The target is a glyoxalase/bleomycin resistance/extradiol dioxygenase family protein from Thalassospira marina.

Here is its sequence: MAHIEHVALWTRDLSASAEFWQHYFGAQLSPVYSSQNRPGYQSIFVSLEKDTRIELMTGPWVHQIQEFEFEGWSHIAISLGSELAVNDKAVELARAGFDVKGPRHTGDGYYEAVFIAPGNILVEILV

And here is our starting nanobody: QVQLVESGGGLVQAEGSLRLSCLVSGDTSNINSIGWYRQAPGKQREFVARIVRGFLKNYADSVRGRFTISKDNSKKTLYLQMGSLQPEDTAVYYCRLYSGNVYWGQGTQVTVSS

In silico complex, binder last:
């Protein structure tokens, strides 16, 4: 049956984005892929603990950041498995200079915090 | 409908600090994001910092930890506190507001001397 194999995200700085996921989430990084069909396109896959991966992509046309809250992409949510893990990660990210909101219990039943990761990616960390 | 007026630019020595202000007039109830961009001579305008959804702050990697964005809703003013300034921060700084439409200010010059 169908499952999400990966989501893909544009970034202007492929290495900095990949290093963020590796450092804060323990991700394993693939080798850099360089496209022959689209000169300057490069990608790296970010593998967390489970099956679904994040594909980070860059190219010379990637130079503007996207706004939020219009039709299309919004965010990704990453389960950390416990309230303690969410609390600890939120503190770690805040100390690194990211603006982290929460953690809090939401009206729809989650315990979560939210921040914007490198590459203009809105991220929820939750139980 | 929305006007943006920047102020606070100037000449500052390396490692110094400067605070930029952006006065917002018009309807502020529709703001999806408001922030700062900059353009150095001969370079493309680049993202610096913004506030998304009225509360969530977002920083370019090159300024995270050195710059702080904030706002005062009662004064309708957006701020950029710039610390640990380096010559590479020299640019015209623009206030930008997105509410479905994009609005830009005229810019304020920041020059960081060694």
């Amino acid at each position: 049956m169908a499952h999400i194999e990966h989501v893909a995200l544009w970034t202007r700085d492929l290495s900095a984005s990949a290093e963020f996921w590796q450092h804060y989430f323990g991700a394993q990084l693939s080798p850099v892929y360089s496209s022959q069909n689209r000169p300057g396109y490069q990608s790296i896959f970010v593998s967390l603990e489970k099956d679904t991966r994040i594909e980070l992509m860059t190219g010379p046309w990637v130079h503007q950041i996207q706004e939020f809250e219009f039709e299309g992409w919004s965010h990704i949510a990453i389960s950390l498995g416990s309230e303690l893990a969410v609390n600890d990660k939120a503190v770690e990210l805040a100390r690194a200079g990211f603006d982290v909101k929460g953690p809090r219990h939401t009206g729809d039943g989650y315990y979560e915090a939210v921040f914007i990761a490198p590459g203009n990616i809105l991220v929820e960390i939750l139980v | 409908q929305v006007q943006l007026v920047e102020s606070g630019g100037g000449l500052v020595q390396a490692e110094g600090s400067l605070r930029l202000s952006c006065l917002v007039s018009g309807d502020t109830s529709n703001i999806n994001s408001i922030g700062w961009y900059r353009q150095a001579p001969g370079k493309q305008r680049e993202f610096v910092a913004r506030i998304v959804r009225g509360f969530l702050k977002n920083y370019a990697d090159s300024v995270r930890g050195r710059f702080t964005i904030s706002k005062d809703n009662s004064k309708k003013t957006l701020y950029l506190q710039m610390g640990s300034l380096q010559p590479e921060d020299t640019a015209v700084y623009y206030c930008r507001l997105y509410s479905g439409n994009v609005y830009w200010g005229q810019g304020t010059q920041v020059t960081v001397s060694s």

Nobody has measured binding here; every structure and outcome you will meet is a computed prediction.

Our first mutant changes R to H at position 96, in CDR3, numbering sequentially along the nanobody. The modelled interaction gets weaker. R96 forms a salt bridge with the target's E67, and with histidine the binder cannot be placed reliably. A shorter, mostly neutral side chain probably cannot sustain that bridge. The starting sequence remains our working design.

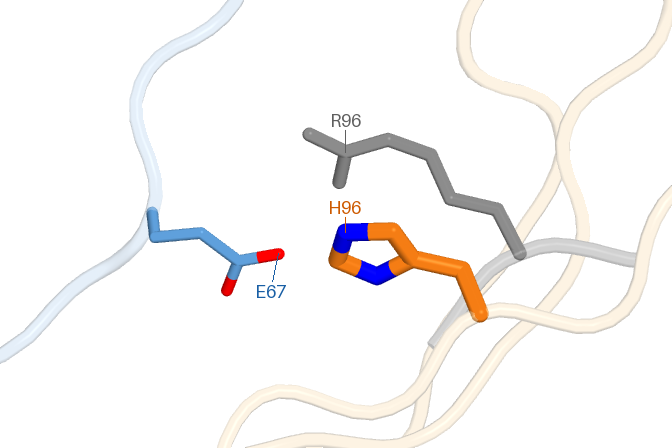
R to H at position 96 beside target E67, with the old side chain gray, the new one orange and target residues blue. These views use one predicted model apiece and draw its polar contacts as dashes; the text follows the consensus of the predictions, so the two can differ.

Next come V to W at position 52 and G to D at position 54, both in CDR2, with Y to R at position 98 in CDR3. The modelled interaction gets stronger. W52 keeps valine's contact with target F68 and also reaches E69 and L122. Where Y98 simply rested against target E67, R98 adds a salt bridge to it, touches F70 and hydrogen-bonds to the F68 backbone. Position 54 makes no lasting contact either way. Elsewhere, binder F55 and L56 gain packing, while S33 loses its hydrogen bond to target E67 and R64 leaves target G97. Broader packing and complementary charge plausibly help, though we cannot credit any one substitution. All three enter the working design.

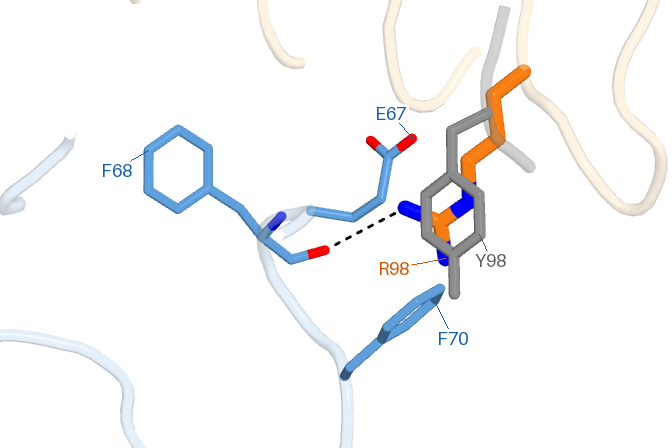
Y to R at position 98, with target E67, F68 and F70.

Now take N to R at position 32, in CDR1. This leaves the modelled interaction much weaker. N32 hydrogen-bonds to target E69, and you might expect arginine to suit that acidic partner, yet no dependable complex emerges. Perhaps it is too long for the site.

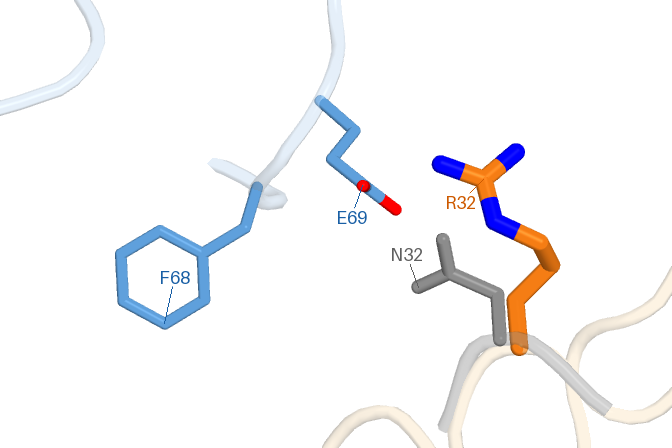
N to R at position 32, overlaid on the earlier pose near target F68 and E69.

What about N to L at position 32? Again the modelled interaction weakens sharply, and the binder's placement is uncertain. Leucine is closer to asparagine in size but cannot hydrogen-bond to target E69 through its side chain, suggesting that polarity matters too.

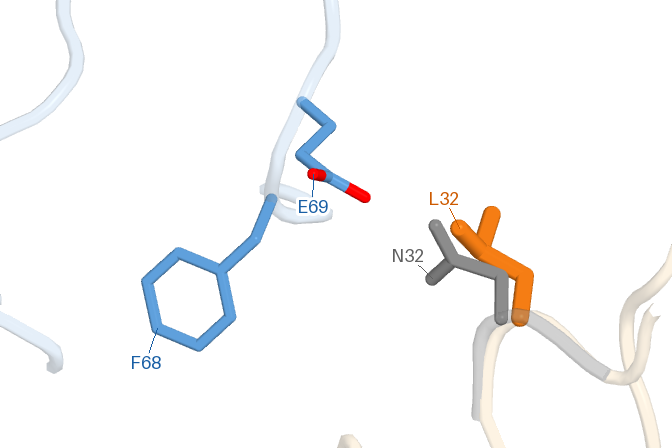
N to L at position 32, overlaid on the earlier pose near target F68 and E69.

The next mutant combines R to L at position 53, F to W at position 55 and R to L at position 98. We get a far weaker modelled interaction, with no trustworthy arrangement to inspect. The leucines cannot replace the arginines' salt bridges to target E69 and E67, a likely cost. Tryptophan may also fit poorly where F55 lay against target K101 and V114.

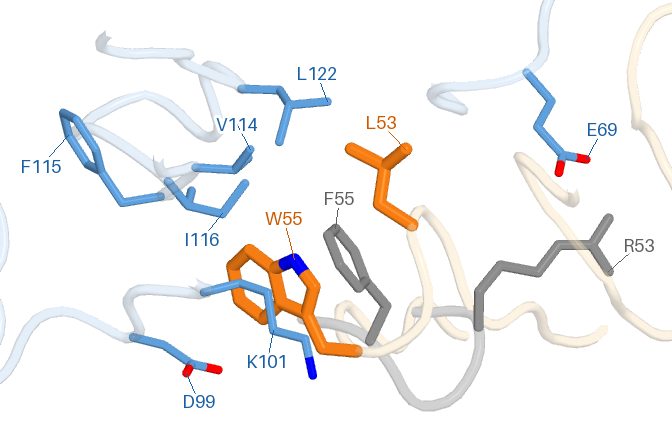
F to W at position 55 and R to L at position 53, with target residues including E69, K101 and V114.

With F to Y at position 55, in CDR2, the modelled interaction strengthens. Tyrosine stays against target K101, gives up the V114 contact and gains a backbone hydrogen bond to K101. Since that bond involves backbone, the benefit may come from a small shift of the loop. We carry Y55 forward.

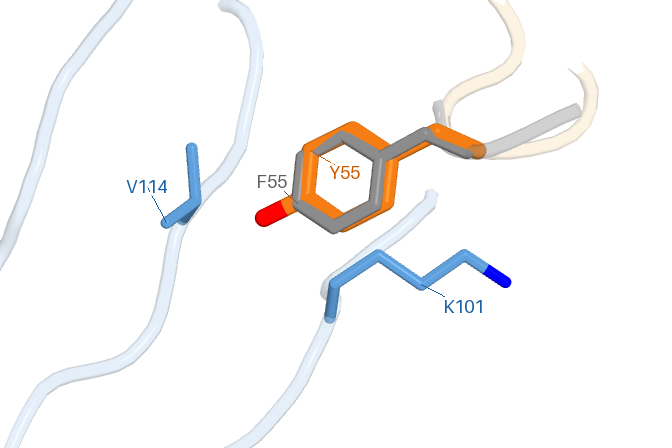
F to Y at position 55, with target K101 and V114.

Still in CDR2, we have R to T at position 50. The modelled interaction becomes much weaker. R50 pairs with target E67, lies against F68, and hydrogen-bonds to N120 and the Q66 backbone. Threonine is presumably too short to span those partners, and the prediction settles on no clear binding mode.

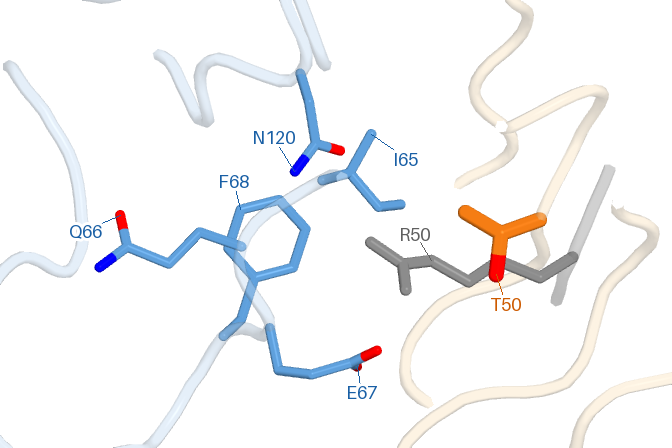
R to T at position 50, with target I65, Q66, E67, F68 and N120.

Then R to P at position 50 arrives with R to S at position 98. The pair greatly weakens the modelled interaction and leaves the complex ill-defined. Both arginines engaged target E67 and F68, and neither replacement offers their charge or reach. Proline might also distort the backbone.

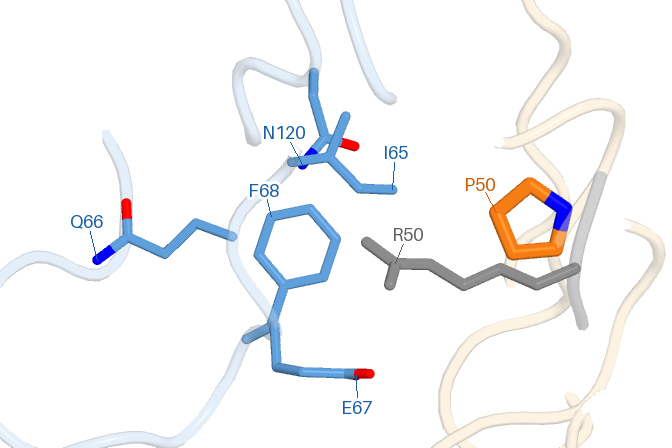
R to P at position 50, with target I65, Q66, E67, F68 and N120.

Consider L to V at position 56, in CDR2. Here the modelled interaction is far weaker. L56 nestles against target D99, K101 and I116, whereas the valine mutant has no convincing placement. Being hydrophobic is apparently insufficient: valine is shorter and branches nearer the backbone, so it may fail to fill the space.

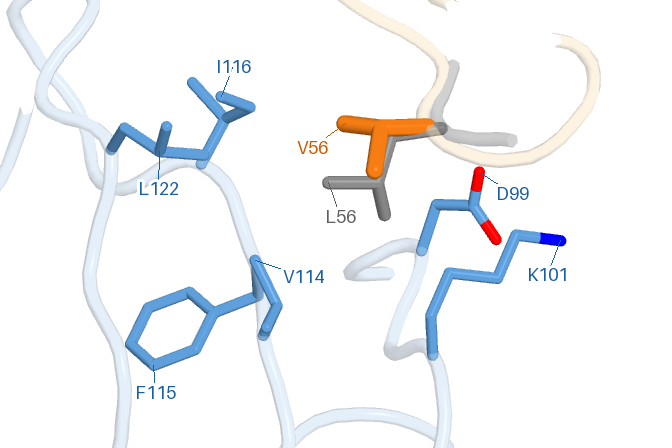
L to V at position 56, with target residues including D99, K101 and I116.

Now we pair R to Y at position 53 with Y to I at position 55. A much weaker modelled interaction follows, without a reliable geometry. Tyrosine cannot reproduce the salt bridge to target E69, and isoleucine lacks the ring of the residue that met target K101. Either loss could be responsible.

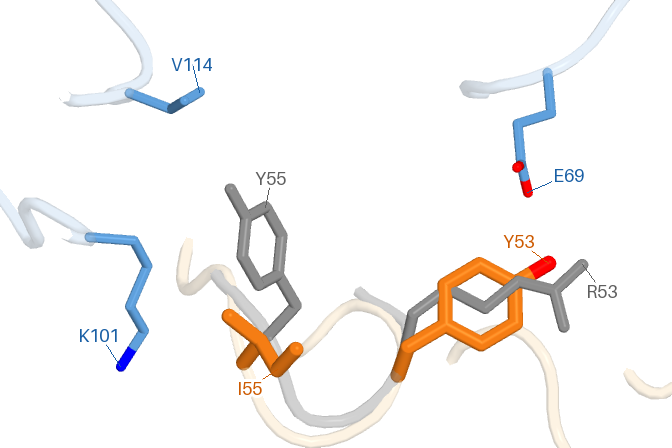
R to Y at position 53 and Y to I at position 55, overlaid on the earlier pose with target E69, K101 and V114.

Back in CDR1, N to S at position 32 makes the modelled interaction weaker, though less drastically than arginine or leucine. The hydrogen bond to target E69 disappears, and serine finds no stable partner. Binder D61 also comes near the like-charged target D13. My reading is that serine fits but falls short, while asparagine has both suitable length and polarity.

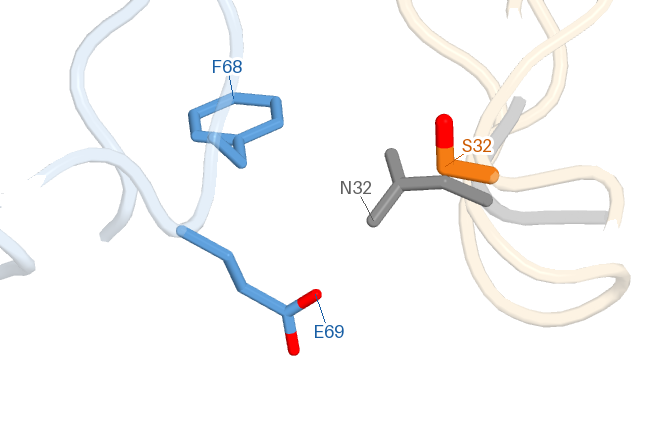
N to S at position 32, with target F68 and E69.

The next mutant carries S to T at position 33, in CDR1, and R to K at position 53, in CDR2. The modelled interaction gets much stronger. S33 only grazed target E67, while T33 sits against F68, plausibly helped by its extra methyl group. K53 preserves the salt bridge to target E69. Farther off, binder Q44 and N58 gain hydrogen bonds to target H63 and N120, respectively. Binder R50 picks up target I65 but loses its E67 salt bridge and N120 hydrogen bond. The gain may reflect this wider rearrangement, and we cannot divide it between the substitutions. Both join the working design.

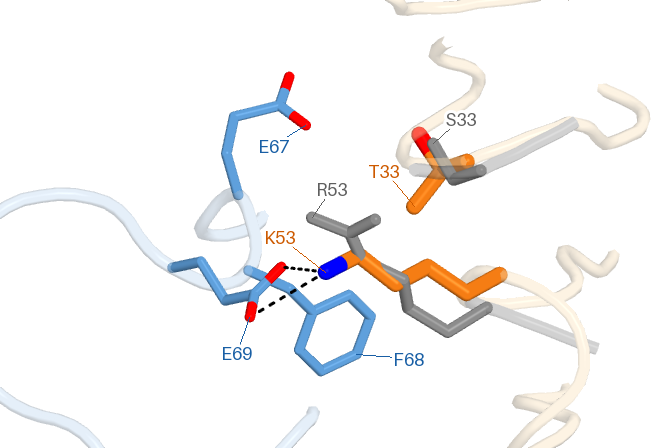
S to T at position 33 and R to K at position 53, with target E67, F68 and E69.

From there we try T to N at position 33, K to L at position 57 and R to K at position 96. Together they weaken the modelled interaction severely, and the docking becomes uncertain. The original residues supplied packing against target F68, a backbone hydrogen bond and packing with D99, and a salt bridge to E67, respectively. Asparagine may suit the ring poorly, or lysine may lack reach, but the cause is unresolved.

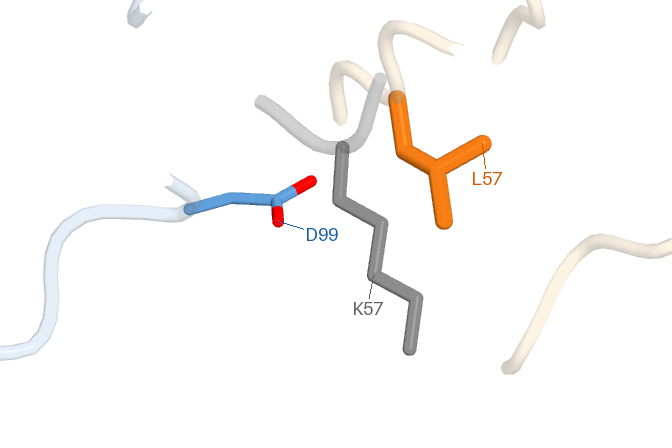
K to L at position 57, with target D99.

Suppose we combine N to M at position 32, K to Y at position 53 and Y to E at position 55. The modelled interaction comes out far weaker, and the binder sits differently. M32 touches target F68 and Y53 hydrogen-bonds to target K101, so both positions abandon E69. Binder E55 holds no consistent contact, although its charge might seem to suit the lysine that Y55 touched. Losing the links to target E69 may contribute to the shift.

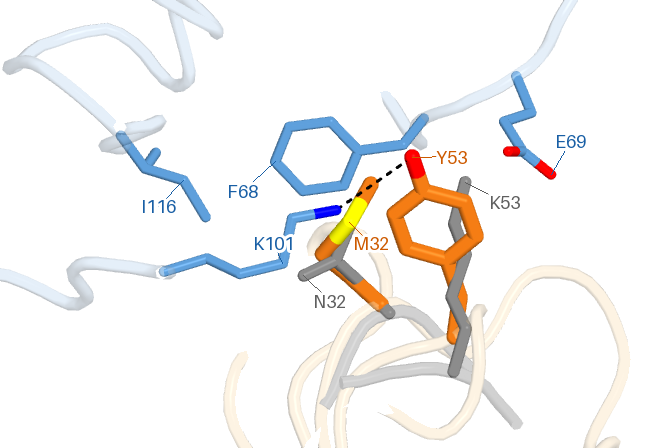
N to M at position 32 and K to Y at position 53, with the old binder overlaid on the new pose near target F68, E69, K101 and I116.

On its own, K to P at position 53 gives a much weaker modelled interaction and no credible complex. Proline removes the charge that paired with target E69 and constrains the CDR2 backbone; both could matter.

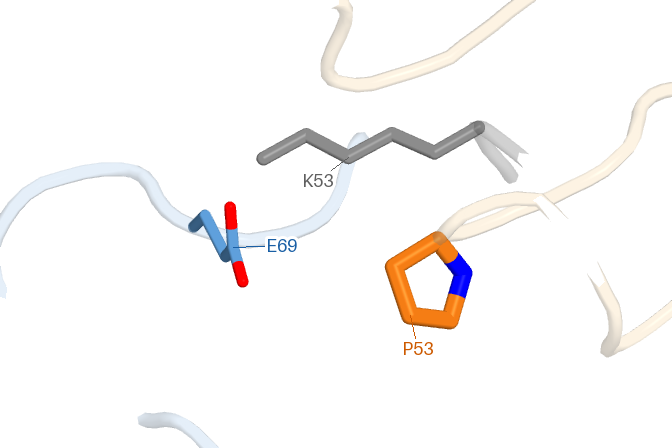
K to P at position 53, with target E69.

With K to N at position 57, in CDR2, the modelled interaction is essentially unchanged. Asparagine retains the packing and backbone hydrogen bond with target D99, and binder R50 regains its hydrogen bond to target N120. A backbone contact would explain why lysine's charge seems dispensable. The working design keeps K57.

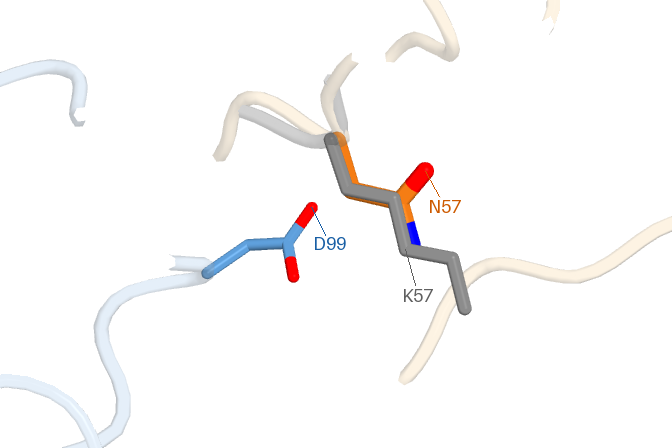
K to N at position 57, with target D99.

So our best design carries T33, W52, K53, D54, Y55 and R98. Its modelled interaction is much stronger than at the start, and its interface is predicted with confidence.

Here is its sequence: QVQLVESGGGLVQAEGSLRLSCLVSGDTSNINTIGWYRQAPGKQREFVARIWKDYLKNYADSVRGRFTISKDNSKKTLYLQMGSLQPEDTAVYYCRLRSGNVYWGQGTQVTVSS

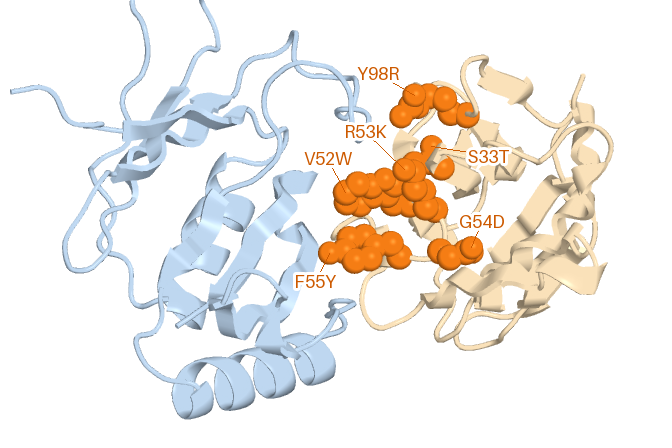
The final complex, with the target pale blue, the binder pale orange and side chains that differ from the start as orange spheres.

What does this target want from a binder? The predictions favor positive charge facing its acidic loop: binder R96 and R98 at target E67, and K53 at target E69, supported by a hydrogen bond from binder N32. They favor surrounding target F68 with binder T33, the long R50 and the broad ring of W52. Alongside, they prefer tyrosine at binder position 55 against target K101, and leucine at 56 against target D99 and I116, while position 57 holds D99 through a backbone bond with either lysine or asparagine.

They argue against removing the charges facing that loop, shortening binder R50 or L56, putting proline at 50 or 53, or exchanging N32 for something longer, shorter or greasier. In these models, a side chain's reach and shape seem to count along with its chemistry.